Side-chain changes in a minibinder directed at a Tox-REase-7 domain

A site rich in arginine and lysine poses a chemical problem: its charges are already well solvated, and a binder has to replace the water it displaces with suitably placed polar partners. The site considered here, on a Tox-REase-7 domain-containing protein from Actinomycetes, mixed such residues with acidic and nonpolar ones, mostly in loops and strands. All structures and outcomes were computed rather than measured, each effect coming from a comparison of predicted interfaces.

Target sequence, possibly one domain of the protein: MAGVRAAGTTGESLAGIVKNTTRIPSASGKAAYRIPDELNSSVLGEVKNVGSLGYSSQIRDFHTYAVTNDLEFVLYVRPSTVFRGQLAQLEKYGGVTRVDVPGL

Starting binder, 68 residues: EEALIKLLESMSEEELEKNYDRTEKMMDEAIAEIEKSGSKEALELYSELSEIGDRIDMVLDKKRKERQ

Predicted complex (target, then binder):
């Protein structure tokens, strides 16, 4: 647990984002709310410090909110992270902006 | 993290799916606590749970591909 927590905190610092505490609705209905790592007037951003990433209900909820509110949907990931399935398609067609953060 | 991944890899797809759902429920509970108290500890727990869910999703994908 401590290693996971430390990695998450370091990831936000490495990405250069200010931690968001504002919740958003879950359009998928899989949760009551979601809390994206970054949320401001132009960007909804999320740090994902993992080796591969799919189009989960969480990611879908972030994407839906970003589209509905005319925000850029940004994922801060490892340079080595592999986007899977629908998420890879979303990036290909410009629906999510991938930012590689060395050191994640 | 290595211990978490090893534990998750030892689980069946069904067990992983149940644990993913449980993790999402715990995240909802953390949000309720954040609403109630503004607790930084609850926000940190939410972030931890989100990272655990990410690892479950990753292991699930690996197991599903190995089954194909």
């Amino acid at each position: 647990m401590a290693g996971v927590r430390a990695a998450g905190t370091t990831g936000e610092s490495l990405a250069g984002i200010v931690k968001n505490t504002t919740r958003i609705p879950s359009a998928s209905g899989k949760a009551a709310y979601r809390i994206p790592d970054e949320l401001n007037s132009s960007v909804l951003g999320e740090v994902k410090n993992v080796g591969s990433l799919g189009y989960s209900s969480q990611i879908r909820d972030f994407h839906t909110y970003a589209v509905t509110n005319d925000l850029e949907f940004v994922l801060y990931v490892r340079p080595s992270t592999v986007f899977r399935g629908q998420l890879a398609q979303l990036e290909k067609y410009g629906g999510v902006t991938r930012v590689d953060v060395p050191g994640l | 993290e290595e211990a978490l991944i090893k534990l998750l890899e030892s689980m069946s797809e069904e067990e992983l799916e149940k644990n993913y759902d449980r993790t999402e429920k715990m995240m909802d509970e953390a949000i309720a606590e954040i609403e109630k108290s503004g607790s930084k500890e609850a926000l940190e727990l939410y972030s931890e749970l989100s990272e655990i869910g990410d690892r479950i999703d990753m292991v699930l994908d690996k197991k599903r591909k190995e089954r194909q």

The binder presented its second and third helices to the target. Each variant was made from, and compared with, the best design up to that point, termed the working design. All changes refer to the binder.

The variant combining p.Glu48Arg and p.Met58Ala, both in helix 3, was predicted to bind more weakly than the starting design, which was kept. Binder Glu48 had made no lasting target contact, whereas Met58 had rested against target Gly51. The variant could not be placed reliably on the target. Shortening the methionine may have removed useful packing, but the charge reversal could also have contributed.

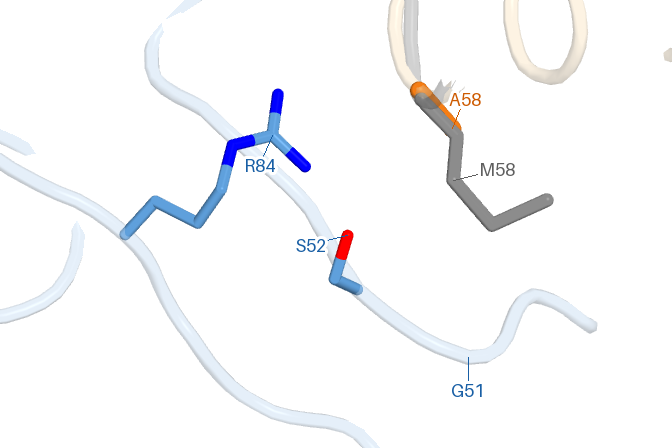
The p.Met58Ala change overlaid on the earlier pose near target Gly51, Ser52 and Arg84, with the old side chain gray, the new one orange and target residues blue. These views use one predicted model apiece and draw its polar contacts as dashes; only those that persist from model to model count as bonds in the text.

With p.Met58Tyr and p.Asp61Glu in helix 3, the binder was predicted to bind more tightly, and this became the working design. Tyr58 lay against target Ser52 and Arg84 instead of Gly51, while Glu61 kept the packing and salt bridge that aspartate had made with Arg84. Elsewhere, binder Glu1 gained a salt bridge to target Arg78, and binder Glu51 gained packing and a backbone hydrogen bond at target Asn49. An aromatic ring and a carboxylate plausibly suited arginine's flat, charged end, although their contributions were not separated.

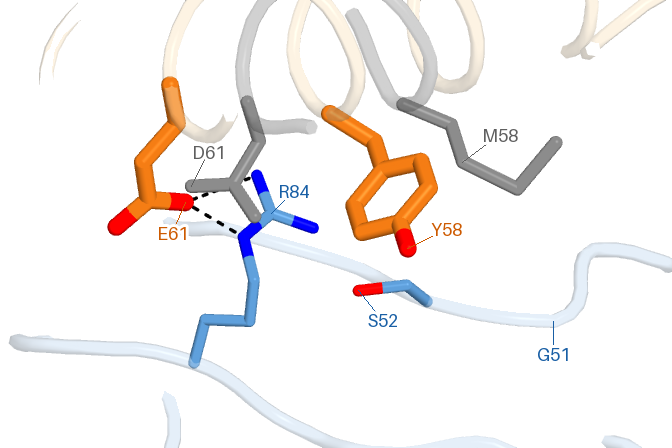
The p.Met58Tyr and p.Asp61Glu changes with target Gly51, Ser52 and Arg84.

Tighter binding was predicted for p.Ser47Lys, in helix 3, and the change was carried forward. The serine had hydrogen-bonded to target Lys19. The longer lysine reached the target's strands, lying against Asp37, forming salt bridges with Asp37 and Glu46, and donating a hydrogen bond to the Val47 backbone. Its ammonium group apparently complemented an acidic patch within an otherwise basic site.

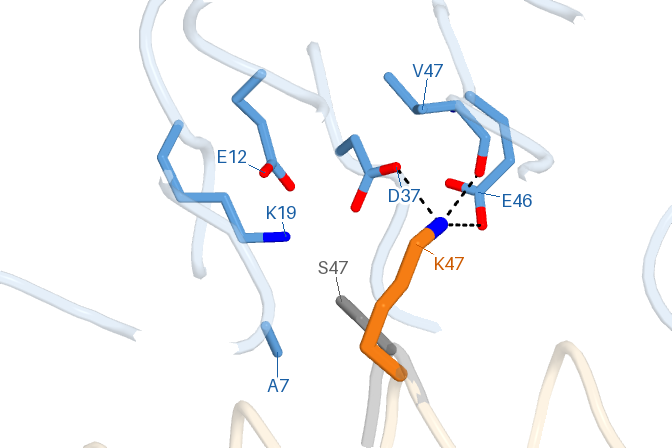
The p.Ser47Lys change with target Lys19, Asp37, Glu46 and Val47.

The pairing of p.Tyr20Lys in helix 2 with p.Arg55Ala in helix 3 was predicted to bind far more weakly and was discarded. Binder Tyr20 had only grazed target Ser56 and Ser57. Binder Arg55 had hydrogen-bonded to the target's Asn49 backbone and contacted Val50, despite the like charge of target Arg78 nearby. No dependable binding arrangement emerged, and the loss could not be assigned to either change.

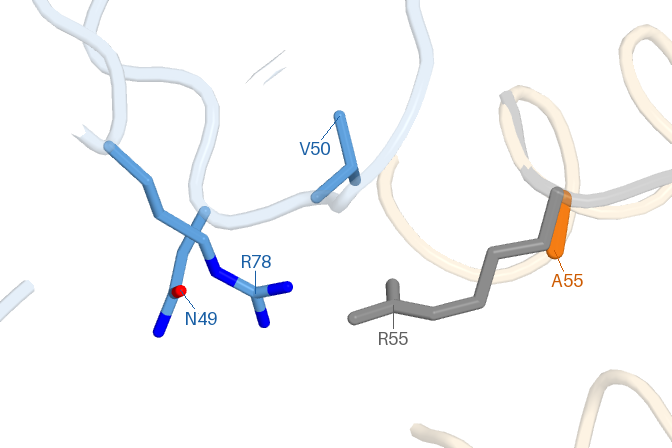
The p.Arg55Ala change overlaid on the earlier pose near target Asn49, Val50 and Arg78.

On its own, p.Lys47Leu was predicted to bind much more weakly, so lysine stayed. The position of this variant on the target was uncertain. Leucine could offer neither charge to target Asp37 and Glu46 nor a side-chain hydrogen bond to the Val47 backbone, suggesting that lysine's polar tip mattered more than its hydrocarbon stem.

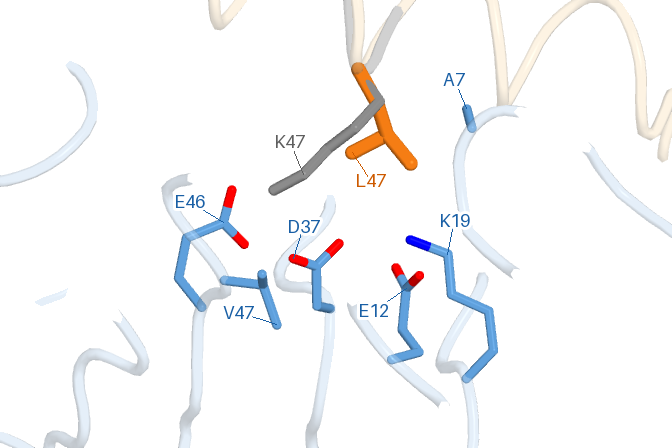
The p.Lys47Leu change overlaid on the earlier pose near target Asp37, Glu46 and Val47.

A variant carrying p.Asp28Gln in helix 2 and p.Leu43Phe in helix 3 was predicted to bind more weakly and was set aside. Gln28 preserved the aspartate's contact with target Ala31 and its hydrogen bond to the Ala32 backbone, adding packing on Ala32 and a bond to the Tyr33 backbone. Phe43 still touched target Lys19 and also reached target Ile35, as did binder Ile34. These added contacts did not explain the decline.

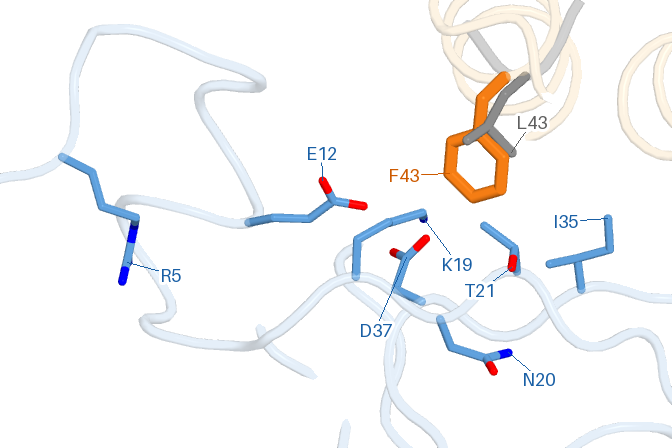
The p.Leu43Phe change with target Lys19, Thr21 and Ile35.

The single change p.Glu24Gln, in helix 2, led to a prediction of far weaker binding and was not adopted. The glutamate had formed a salt bridge with target Arg34, and the variant had no well-defined placement. Because glutamine has nearly the same shape but is neutral, the negative charge was probably what this position supplied.

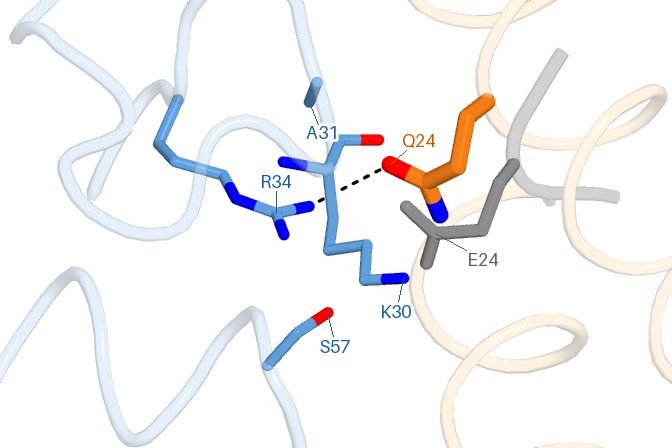
The p.Glu24Gln change with target Lys30, Ala31, Arg34 and Ser57.

When p.Lys47Asp and p.Glu51Lys were introduced together in helix 3, the binder was predicted to bind much more weakly, and both were dropped. No reliable complex was obtained. In the working pose, aspartate would have faced the target's acidic Asp37 and Glu46, while lysine would have replaced a glutamate that hydrogen-bonded to the target's Asn49 backbone and lay along Asn49 and Val50. Either reversal could have been harmful.

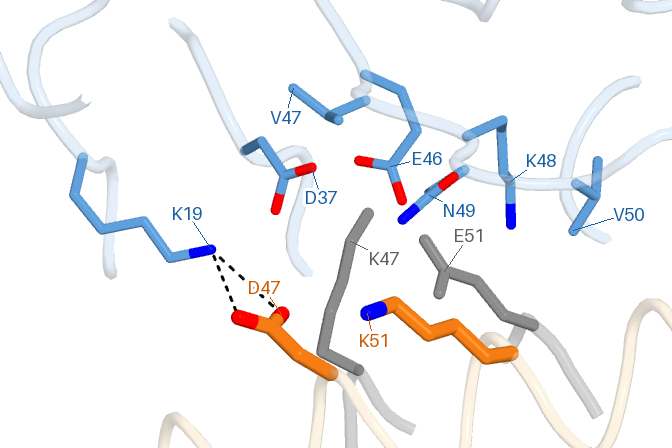
The p.Lys47Asp and p.Glu51Lys changes with target Asp37, Glu46, Asn49 and Val50.

For p.Asp54Ser, in helix 3, much weaker binding was predicted, and the aspartate was retained. It had contacted target Lys48 and Leu53 and formed a salt bridge with Lys48; serine kept only a hydrogen bond to that lysine. Binder Lys47 also lost its links to target Glu46 and the Val47 backbone, pairing with target Glu12 instead, and binder Glu44 gained a salt bridge to target Lys19. The charge pair at position 54 therefore seemed to help hold neighboring interactions in register.

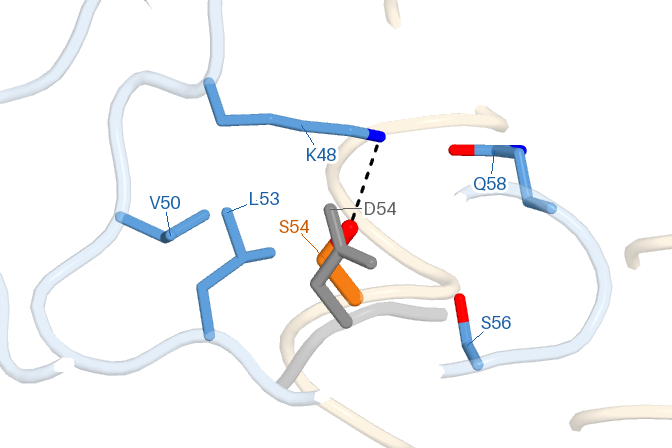
The p.Asp54Ser change with target Lys48, Leu53 and Gln58.

The adjacent helix 3 changes p.Tyr46Trp and p.Lys47Tyr were together predicted to weaken binding greatly and were rejected. Binder Tyr46 had both rested on target Ile35 and hydrogen-bonded to its backbone. Tryptophan lacked that hydroxyl, and tyrosine at 47 lacked the charge that had paired with the target's acids. With no trustworthy pose, the two effects could not be disentangled.

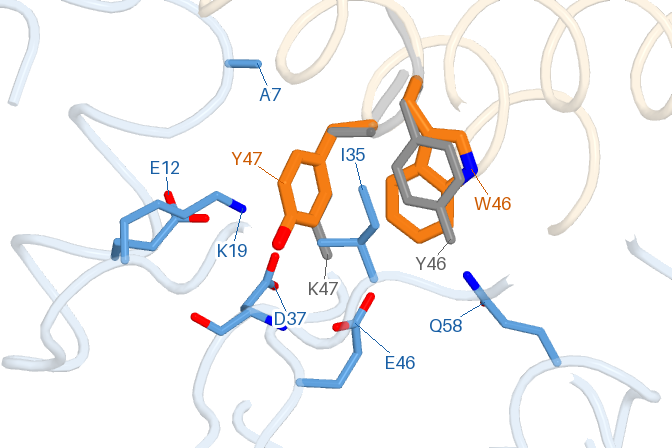
The p.Tyr46Trp and p.Lys47Tyr changes overlaid on the earlier pose near target Ile35, Asp37 and Glu46.

Combining p.Glu51Asp with p.Glu61Asp in helix 3 gave a variant predicted to bind more weakly, so both glutamates remained. Asp61 maintained the packing and salt bridge with target Arg84, but Asp51 no longer held the glutamate's contacts with target Asn49 and Val50. Binder Asp54 also lost touch with target Leu53. Insufficient reach at position 51 was the likelier explanation, though it was not tested alone.

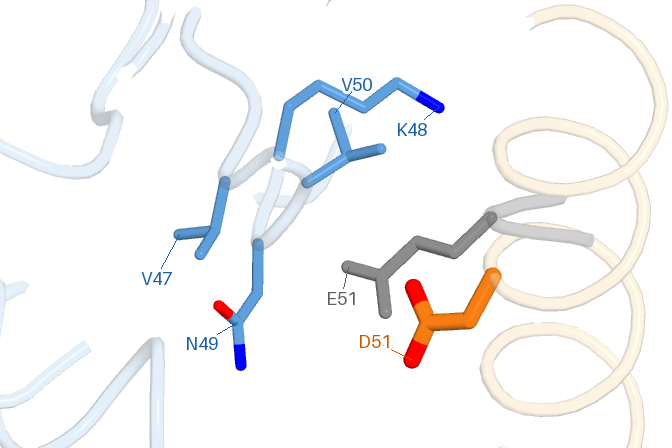
The p.Glu51Asp change with target Lys48, Asn49 and Val50.

Binding was predicted to be far weaker after p.Ser50Val, in helix 3, which was not kept. The serine hydroxyl had hydrogen-bonded to target Lys48 and Gln58, and the variant's placement was unreliable. Branched, nonpolar valine would have left those groups without this partner and may also have crowded them.

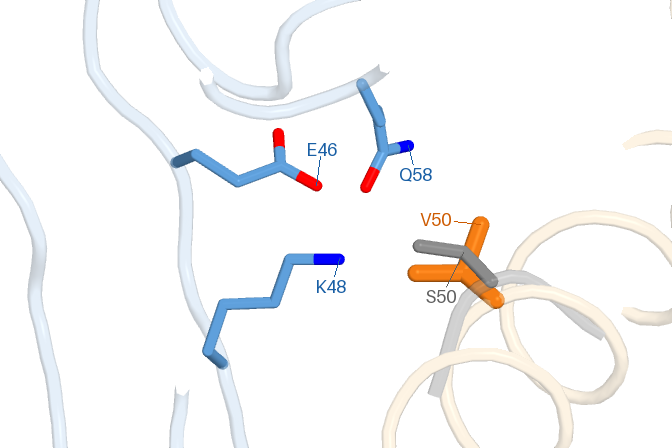
The p.Ser50Val change overlaid on the earlier pose near target Glu46, Lys48 and Gln58.

The p.Arg55Met variant was predicted to bind about as tightly as the working design, which stayed in place. Methionine gave up the hydrogen bond to the target's Asn49 backbone and only brushed Val50, but it also removed a positive charge near target Arg78. These effects may have cancelled, or the position may have contributed little.

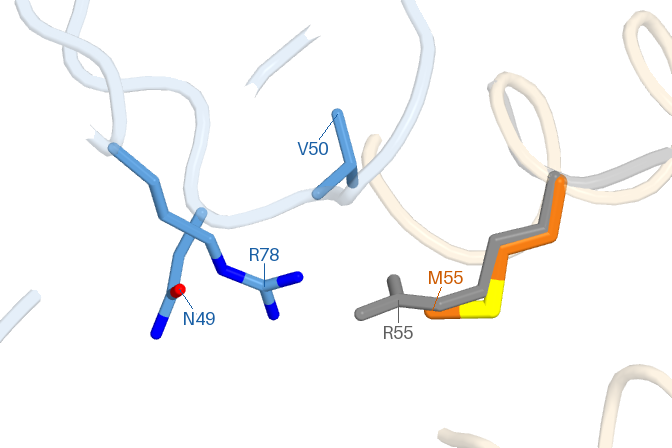
The p.Arg55Met change with target Asn49, Val50 and Arg78.

Together, p.Glu24Lys and p.Ser50Pro were predicted to bind far more weakly, and neither was taken forward. The binding arrangement was unresolved. Lysine would have set a like charge against target Arg34, while proline removed the hydroxyl serving target Lys48 and Gln58 and could have distorted helix 3. Both positions had already proved sensitive individually.

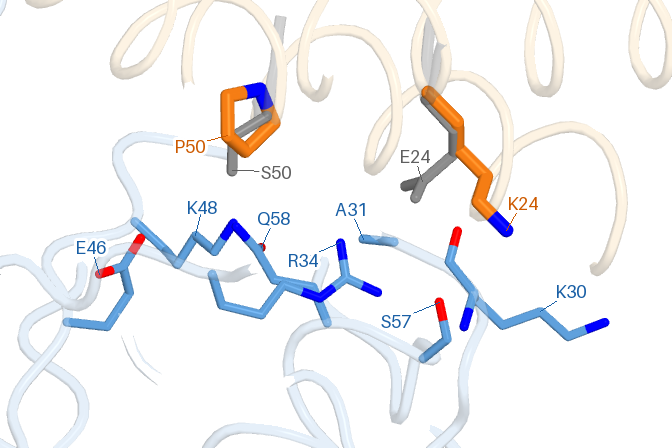
The p.Glu24Lys and p.Ser50Pro changes overlaid on the earlier pose near target Arg34, Lys48 and Gln58.

A variant with p.Glu24Trp in helix 2 and p.Glu44Met in helix 3 was predicted to bind much more weakly and was abandoned. It had no convincing pose. Binder Glu44 had made no persistent target contact in the working design, so loss of the salt bridge from position 24 to target Arg34 was the more plausible cause.

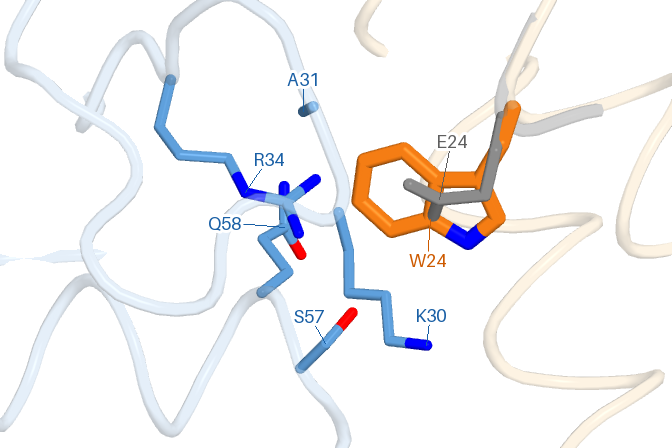
The p.Glu24Trp change overlaid on the earlier pose near target Lys30, Arg34 and Ser57.

Much weaker binding was predicted for p.Glu24Ile with p.Arg55Lys, leaving the working design unchanged. This variant could not be positioned with confidence. Lysine preserved the charge near the target's Asn49 loop, at a position that had tolerated methionine, whereas isoleucine removed the partner of target Arg34. The pattern pointed again to position 24, without isolating it.

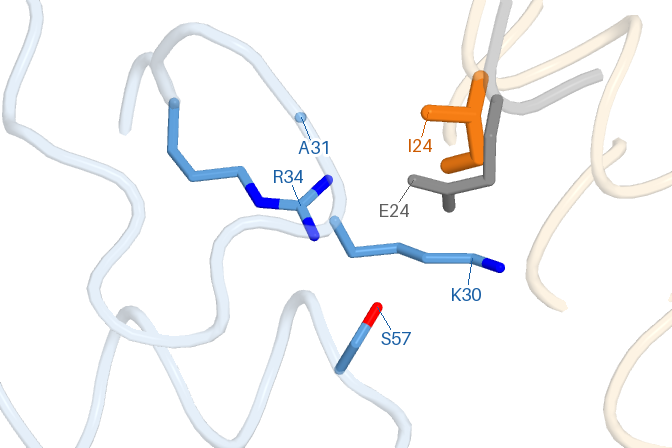
The p.Glu24Ile change with target Lys30, Ala31, Arg34 and Ser57.

With p.Ile31Val in helix 2 and p.Lys40Arg in helix 3, the binder was predicted to bind far more tightly and became the working design. Val31 contacted target Tyr33 and Ile35, as isoleucine had. Arg40 came lightly against target Arg5 and Thr9, where lysine had made no stable contact. New packing also appeared between binder Asp28 and target Ala32, binder Ile34 and target Ile35, and binder Leu43 and target Thr21. The smaller valine may have let the helices settle closer, but neither change was tested alone, and these modest differences did not fully explain so large a gain.

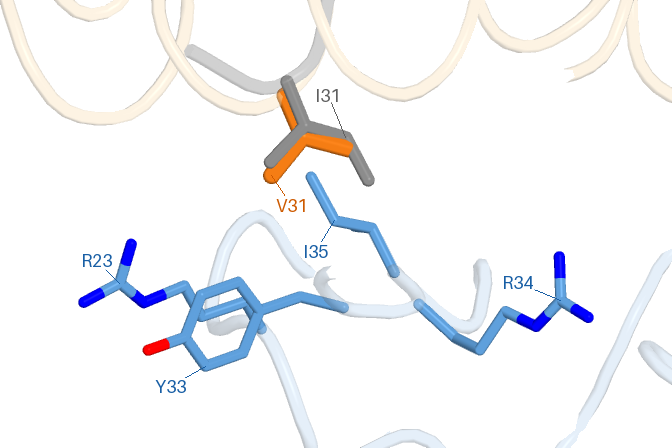
The p.Ile31Val change with target Arg23, Tyr33, Arg34 and Ile35.

Introduced alone, p.Lys47Tyr was predicted to bind far more weakly, and lysine was kept. No secure pose was found. Tyrosine could donate a hydrogen bond but could not reproduce the salt bridges to target Asp37 and Glu46, consistent with the result for leucine. Losing lysine here could also have sufficed to explain the earlier variant that included Trp46.

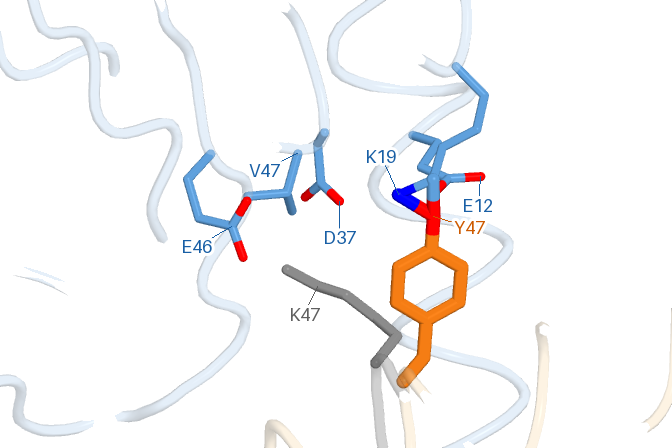
The p.Lys47Tyr change with target Asp37, Glu46 and Val47.

The best design overall carried p.Ile31Val, p.Lys40Arg, p.Ser47Lys, p.Met58Tyr and p.Asp61Glu. It was predicted to bind far more tightly than the starting binder, with a confidently modelled interface.

Final binder: EEALIKLLESMSEEELEKNYDRTEKMMDEAVAEIEKSGSREALELYKELSEIGDRIDYVLEKKRKERQ

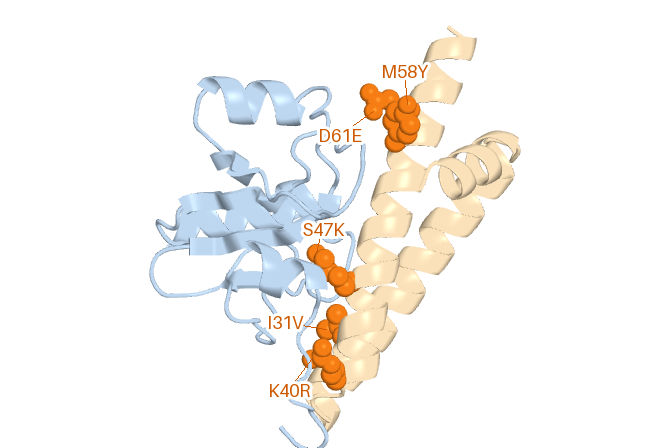
The whole final complex, with the target pale blue, the binder pale orange and side chains that differ from the start shown as orange spheres.

The predictions favored a binder that matched the target's charges locally. Single changes gave the clearest support to glutamate at binder position 24 for target Arg34, lysine at 47 for target Asp37 and Glu46, a small hydroxyl side chain at 50 for target Lys48 and Gln58, and aspartate at 54 for target Lys48. Combined changes supported, less directly, glutamate at 51 to reach the target's Asn49 loop, Tyr58 and Glu61 around target Arg84, and Val31 against target Tyr33 and Ile35 together with Arg40. Binder Tyr46 on target Ile35, and the salt bridges from binder Glu35 to target Arg23 and binder Asp57 to target Arg84, persisted without being tested individually. Position 55 accepted methionine. The predictions argued against removing or reversing the key charges, replacing the serine at 50 with a nonpolar residue, and enlarging side chains merely to add contacts.